A minibinder against a Strongyloidea PTHB1 N-terminal domain-containing protein

The starting design is a 63-residue minibinder that lays its third strand along a strand of its target, a PTHB1 N-terminal domain-containing protein from Strongyloidea. All structures and binding effects described here are computed and await experimental testing.

Target sequence: MPEHAYNMCTVPSPTTLQILVQSVGCVLTLYQGDQCVFSRSPLPALHPGPLSYCYPSSSLVTSNGGRLHSVKFSLLAGLGNTGKRVTFDWTFHLGDTCIDMAMEDTPPIQPSIICLCRYTVYCLTTGGTVRWQIRLEQVGTALMVYNVGSEYINLQNIYK

Starting design: MKKKKKTYVITLHNGRDIVRVQVDIPDDDDDDEDEALLKAVREALRKHPASKGSGVLVISPQN

Predicted complex (target, then binder):
Amino acid sequence: MPEHAYNMCTVPSPTTLQILVQSVGCVLTLYQGDQCVFSRSPLPALHPGPLSYCYPSSSLVTSNGGRLHSVKFSLLAGLGNTGKRVTFDWTFHLGDTCIDMAMEDTPPIQPSIICLCRYTVYCLTTGGTVRWQIRLEQVGTALMVYNVGSEYINLQNIYK
Amino acid sequence: MKKKKKTYVITLHNGRDIVRVQVDIPDDDDDDEDEALLKAVREALRKHPASKGSGVLVISPQN
Repeated sequence: MPEHAYNMCTVPSPTTLQILVQSVGCVLTLYQGDQCVFSRSPLPALHPGPLSYCYPSSSLVTSNGGRLHSVKFSLLAGLGNTGKRVTFDWTFHLGDTCIDMAMEDTPPIQPSIICLCRYTVYCLTTGGTVRWQIRLEQVGTALMVYNVGSEYINLQNIYK
Repeated sequence: MKKKKKTYVITLHNGRDIVRVQVDIPDDDDDDEDEALLKAVREALRKHPASKGSGVLVISPQN
């Protein structure tokens, strides 16, 4: 049984790097330095899952219940304490639990969302359509995006 | 099942090809095991470099 999932991703900012943190209770908190910019539970998730910021679309890609959802980041930041639901840009049905997520965004390649599921690896466009997928015979436990000229891999890259 | 080795499958998509490599690693202490796995991953990356600027690698332990 999983104990906790504690996820984070960086969010680009013109001035200072921001960090989005997902708690075990699926609360999303945005930090700039040590300042909490917002803290919200805007998604209907029952448990945390991998997420990533997609810079080209200024969207957060989240995973929940065998689905990926893309939502404009400004909507998350603008909700306040209204309790209103967010509108997703798109939803993709994985049919499997998302274990890990990474962005493949090295120019000149068009950005892609890489999603590791138990038995499938998906590569999606930023619009939620499949570029390719790979079936796995055994559950994948580590996902890595590597570039031409990547010369050093350490255990942190493998286990995160 | 107790064994003296652990098997991993390294799956790569290097932008053109999908390659699967099976690696057997002695099931010793964690430090030696981790270093051997890291070496195998580096070898796989060297043999199958990214062909379009980037590639994807997945590690699966095999029961």

Binder G53, G55, L57 and I59 form backbone hydrogen bonds with target V148, Y146, M144, A142 and T141. Binder H13, I18, V56 and V58 cover a hydrophobic patch of target I114, L116, W132 and I134, while the binder helix rests against target Y146, I153, L155 and I158.

The V9L mutant is predicted to bind better than the starting design. In the first strand, valine grazes target Q138, and the longer leucine grazes E137 as well. These faint contacts explain little, although the binder helix also shifts its packing on target M144 and L155. V9L becomes the running best.

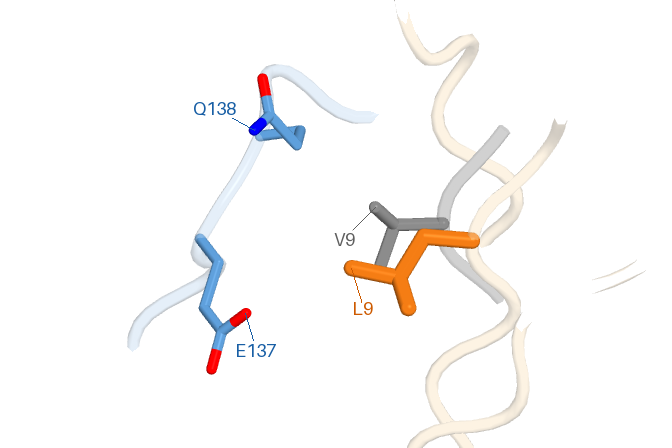
V9L beside target E137 and Q138, with the old side chain gray, the new one orange and target residues blue. These views use one predicted model apiece and draw its polar contacts as dashes; the description keeps to bonds found in a majority of the models.

Predicted binding with Q62L worsens sharply. Leucine at this loop position sits more closely against target Q138 than glutamine does, but binder T11 loses target L136 and binder R20 loses its hydrogen bond to the target R135 backbone. In this background, those losses may outweigh the closer fit.

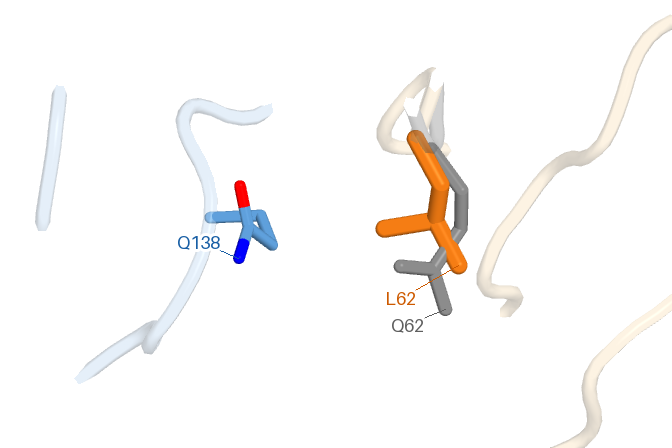
Q62L beside target Q138.

The computed effect of S51V is much weaker binding than the running best. The loop serine lies against target Y146, whereas valine hydrogen-bonds to it through the backbone. Helix contacts with target M144, L155 and I158 disappear, suggesting that the branched side chain alters how the binder sits.

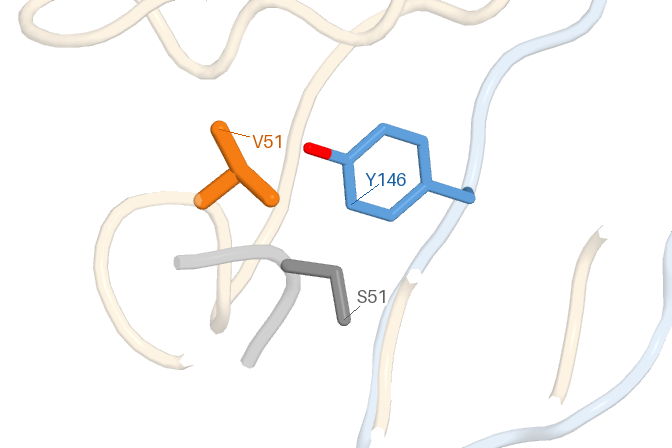
S51V beside target Y146.

For H13Y, the predicted result is parity with the running best. Either ring at this first-strand position lies against target W132 and I134, so the larger tyrosine appears to fit without offering an advantage. Histidine is kept.

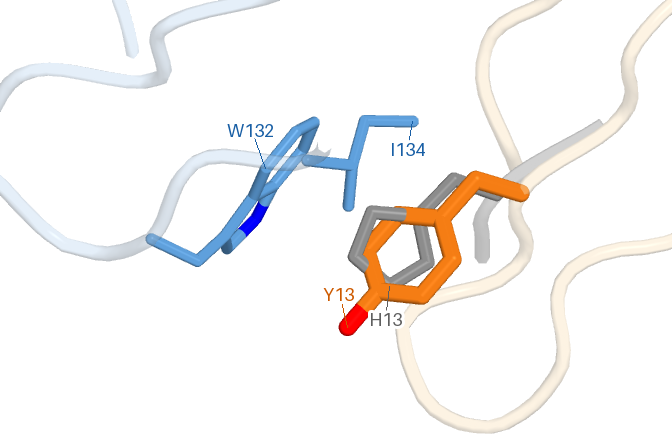
H13Y beside target W132 and I134.

The H13Y/I18M/D32E mutant is predicted to bind worse. Tyrosine keeps the ring contacts, second-strand methionine meets target I134 as isoleucine does, and loop residue 32 has no stable target contact in either form. Since H13Y alone is neutral, the cost probably involves I18M, D32E or the combination.

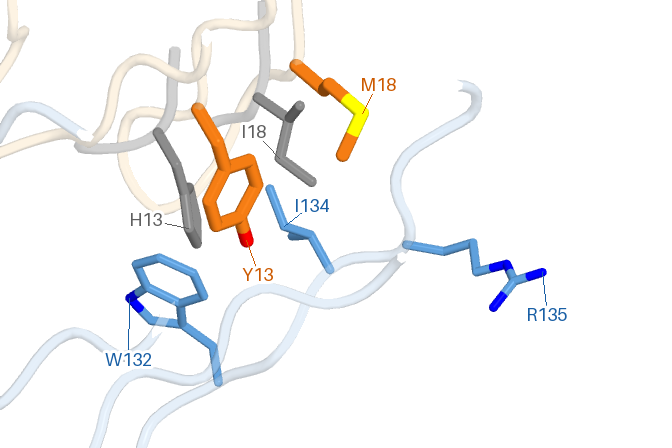
H13Y and I18M beside target W132, I134 and R135.

Modelled binding with V58F falls steeply. Valine in the third strand fits against target L116, L136 and G140, and the mutant cannot be placed reliably on the target. A phenyl ring is probably too bulky for this space beside the paired strands.

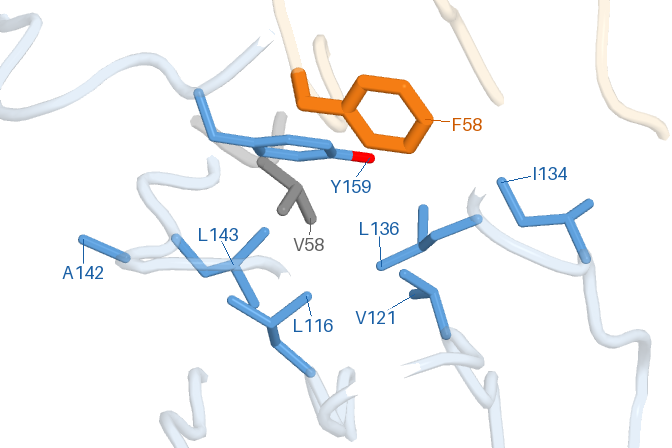
V58F among target L116, I134, L136 and L143.

Together, I18M, S54R and Q62L greatly reduce predicted binding. At the start of the third strand, serine touches target I109, while arginine also reaches T106 and N147 and forms a salt bridge with E104. Binder M18 retains target I134 and binder L62 meets target Q138, but the binder's R20 hydrogen bond is lost. The new salt bridge does not rescue this combination.

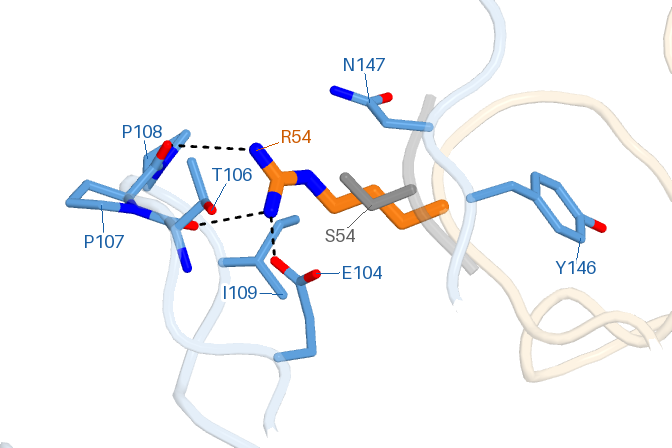
S54R beside target E104, T106, I109 and N147.

For V41A, computed binding is about level with the running best. Alanine in the helix still reaches target L155, suggesting that valine's extra bulk is dispensable, although two neighbouring helix residues lose target I153 and I158. The running best is unchanged.

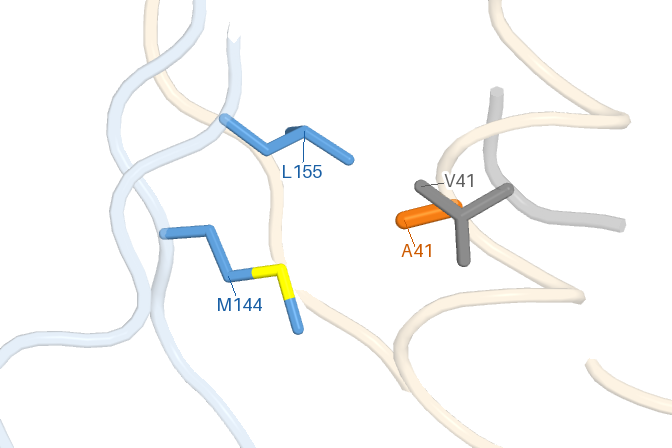
V41A beside target M144 and L155.

The L45R/S54T/I59M mutant is expected to bind far worse, and its placement is uncertain. Beforehand, helix residue L45 covers target Y146, V148 and I153, binder S54 touches target I109, and binder I59 pairs with target T141 and A142. Burying a charge at position 45 is a plausible cause, but the mutations are not separated.

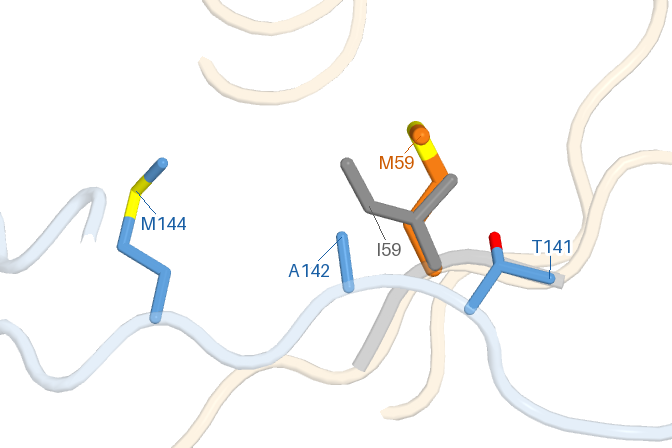
I59M beside target T141, A142 and M144.

Predicted binding with S60I deteriorates greatly, and no dependable complex emerges. This third-strand serine hydrogen-bonds to the backbone of target Q138 and V139. Isoleucine has no hydroxyl to make those bonds and probably crowds the target loop.

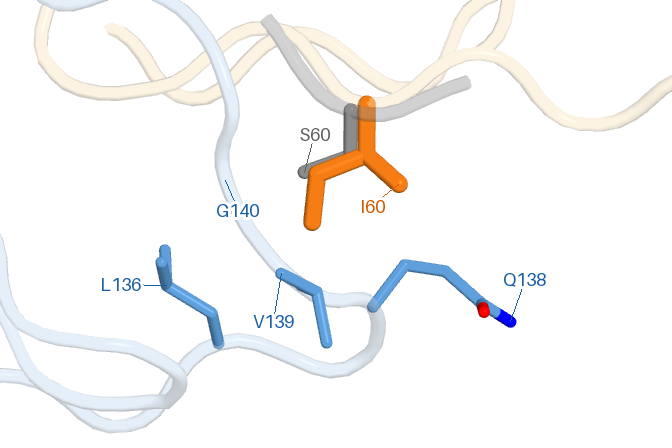
S60I laid onto the earlier design's pose, beside target Q138, V139 and G140.

The modelled effect of R20K/S51N/S54I is a large drop in binding. Lysine in the second strand preserves arginine's salt bridge with target E137 but loses the hydrogen bond to the R135 backbone, so charge alone may be insufficient. Binder N51 hydrogen-bonds to target Y146, and I54 adds target N147 to its I109 contact. No single mutation can be blamed.

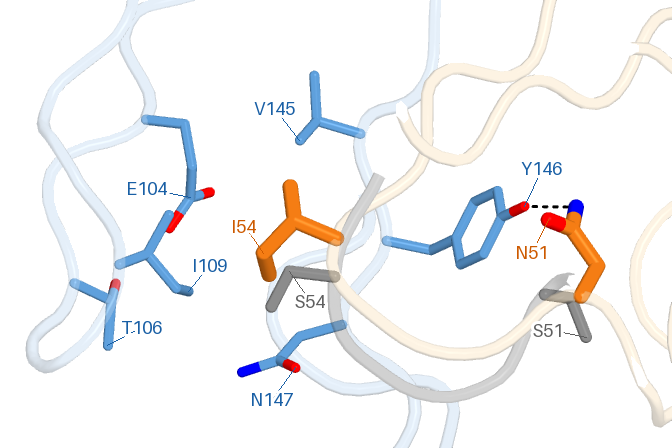
S54I and S51N beside target I109, Y146 and N147.

For N14F, the prediction is a heavy loss against the running best. Both loop side chains only brush target Y146, so the ring finds no substantial packing. The helix loses contacts with target M144, I153 and L155, for reasons the local contacts do not reveal.

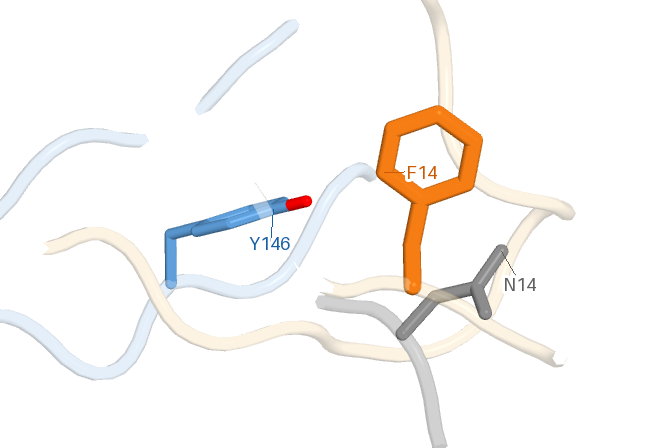
N14F beside target Y146.

The H13F/H48N/S51M mutant is predicted to bind far worse. Phenylalanine retains target W132 and I134, and loop residue 48 has no lasting target contact before or after. Methionine trades serine's packing on target Y146 for a backbone hydrogen bond, echoing S51V and making position 51 a suspect.

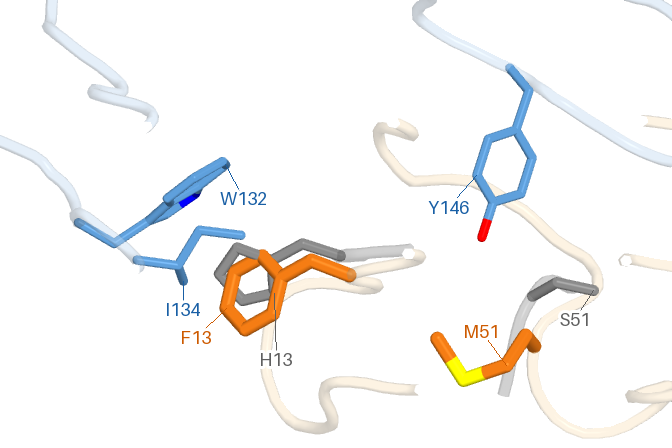
H13F and S51M beside target W132, I134 and Y146.

Computed binding with V41A/K52R/Q62L improves. Alanine keeps target L155, the loop arginine extends lysine's glancing contact with target V148 to G149 and S150, and leucine settles against target Q138. V41A alone is neutral and Q62L alone is strongly unfavorable, so the gain seems to depend on K52R or on the combination. All three join V9L in the running best.

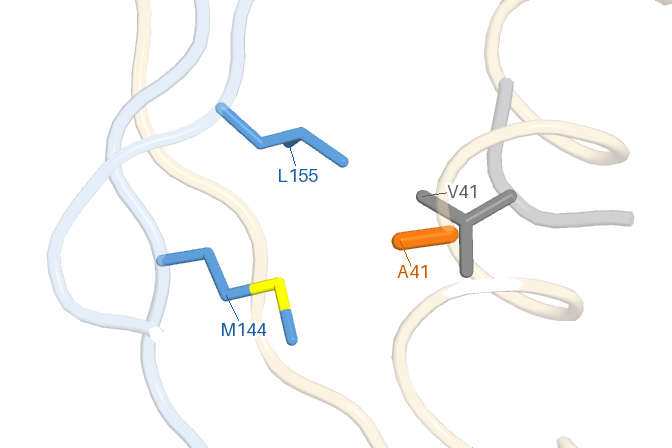
V41A beside target M144 and L155.

Combining T11S, G55N and L62K sharply reduces predicted binding and leaves the complex poorly defined. In the running best, first-strand T11 touches target L136, G55 pairs with target Y146, and L62 meets target Q138. A side chain at position 55 may obstruct strand pairing, though either other mutation could contribute.

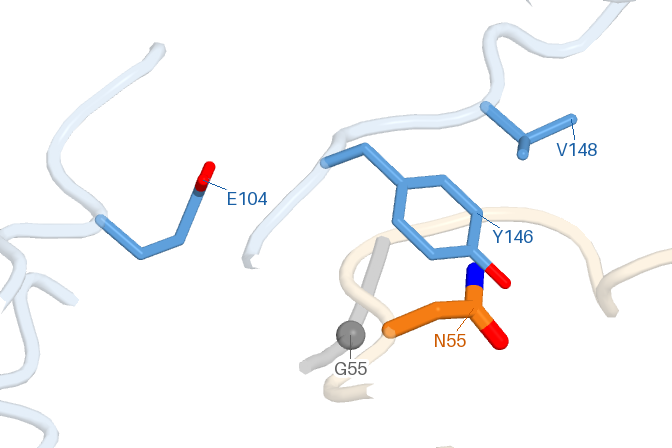
G55N beside target E104, Y146 and V148.

For N14W/L45M/R52S, the computed result is a large loss. Tryptophan, like asparagine, only skims target Y146. Methionine keeps target Y146 and I153 but gives up V148 and L155, and serine no longer reaches target G149 or S150. Thinner helix packing may matter, as may a bulky ring at position 14, given N14F.

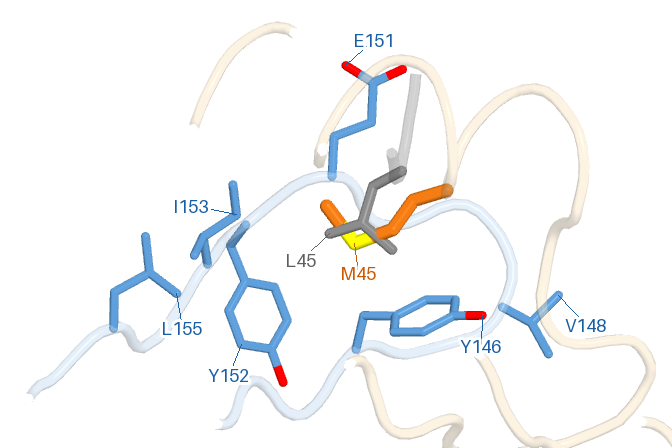
L45M beside target Y146, V148, I153 and L155.

The S54R mutant is predicted to bind far worse, with no reliable bound arrangement. In the running best, serine touches target I109 and hydrogen-bonds to N147. Arginine may be too large to sit comfortably here, despite the nearby negative charge of target E104.

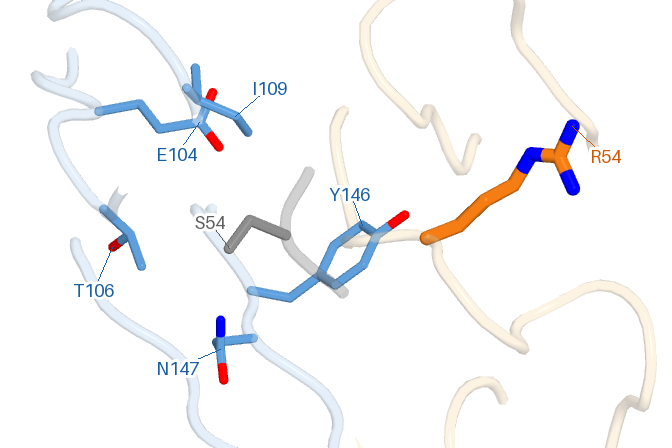
S54R laid onto the earlier design's pose, beside target E104, I109 and N147.

Modelled binding with K2P worsens greatly. Neither residue in this N-terminal loop holds a contact with the target, yet binder T11 loses target L136 and binder R20 loses its hydrogen bond to target R135. The contacts do not explain this distant effect.

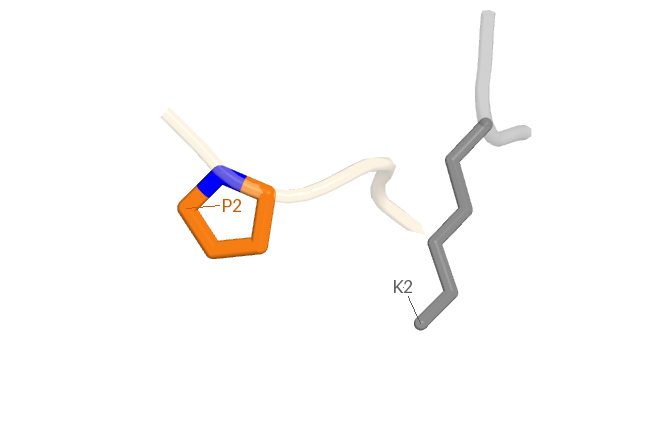
K2P with the old binder laid onto the new pose and no target residue close enough to draw.

The best design overall carries V9L, V41A, K52R and Q62L. It is predicted to bind better than the starting design, through a confidently modelled interface.

Final design: MKKKKKTYLITLHNGRDIVRVQVDIPDDDDDDEDEALLKAAREALRKHPASRGSGVLVISPLN

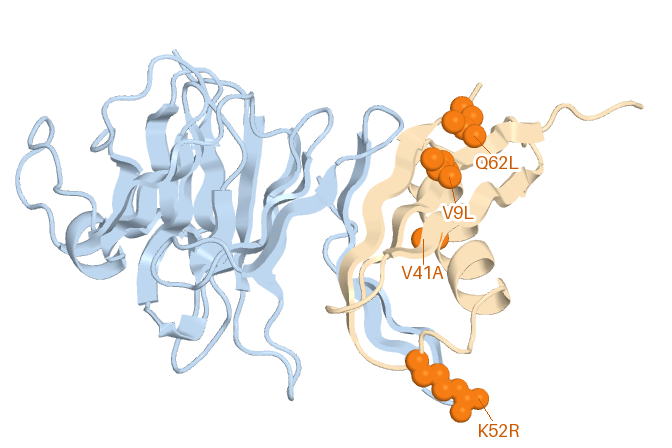
The final complex, with the target pale blue, the binder pale orange and side chains that differ from the start as orange spheres.

The predictions favor a binder whose residues 53 to 59 pair with the target backbone between T141 and V148, with compact side chains along that strand. They favor serine at 54 and 60 for hydrogen bonding, valine at 58 against target L116 and L136, and probably glycine at 55. Around the strand, the favored designs have histidine or tyrosine at 13 against target W132 and I134, arginine at 20 for target R135 and E137, and leucine at 45 against target Y146 and I153, although positions 20 and 45 are never changed alone.

Leucine is preferred to valine at binder position 9, alanine suffices at 41, and L62 is favored only alongside A41 and R52. The predictions argue against bulky side chains at 54, 58 and 60, large rings at 14, replacement of S51, and proline at 2.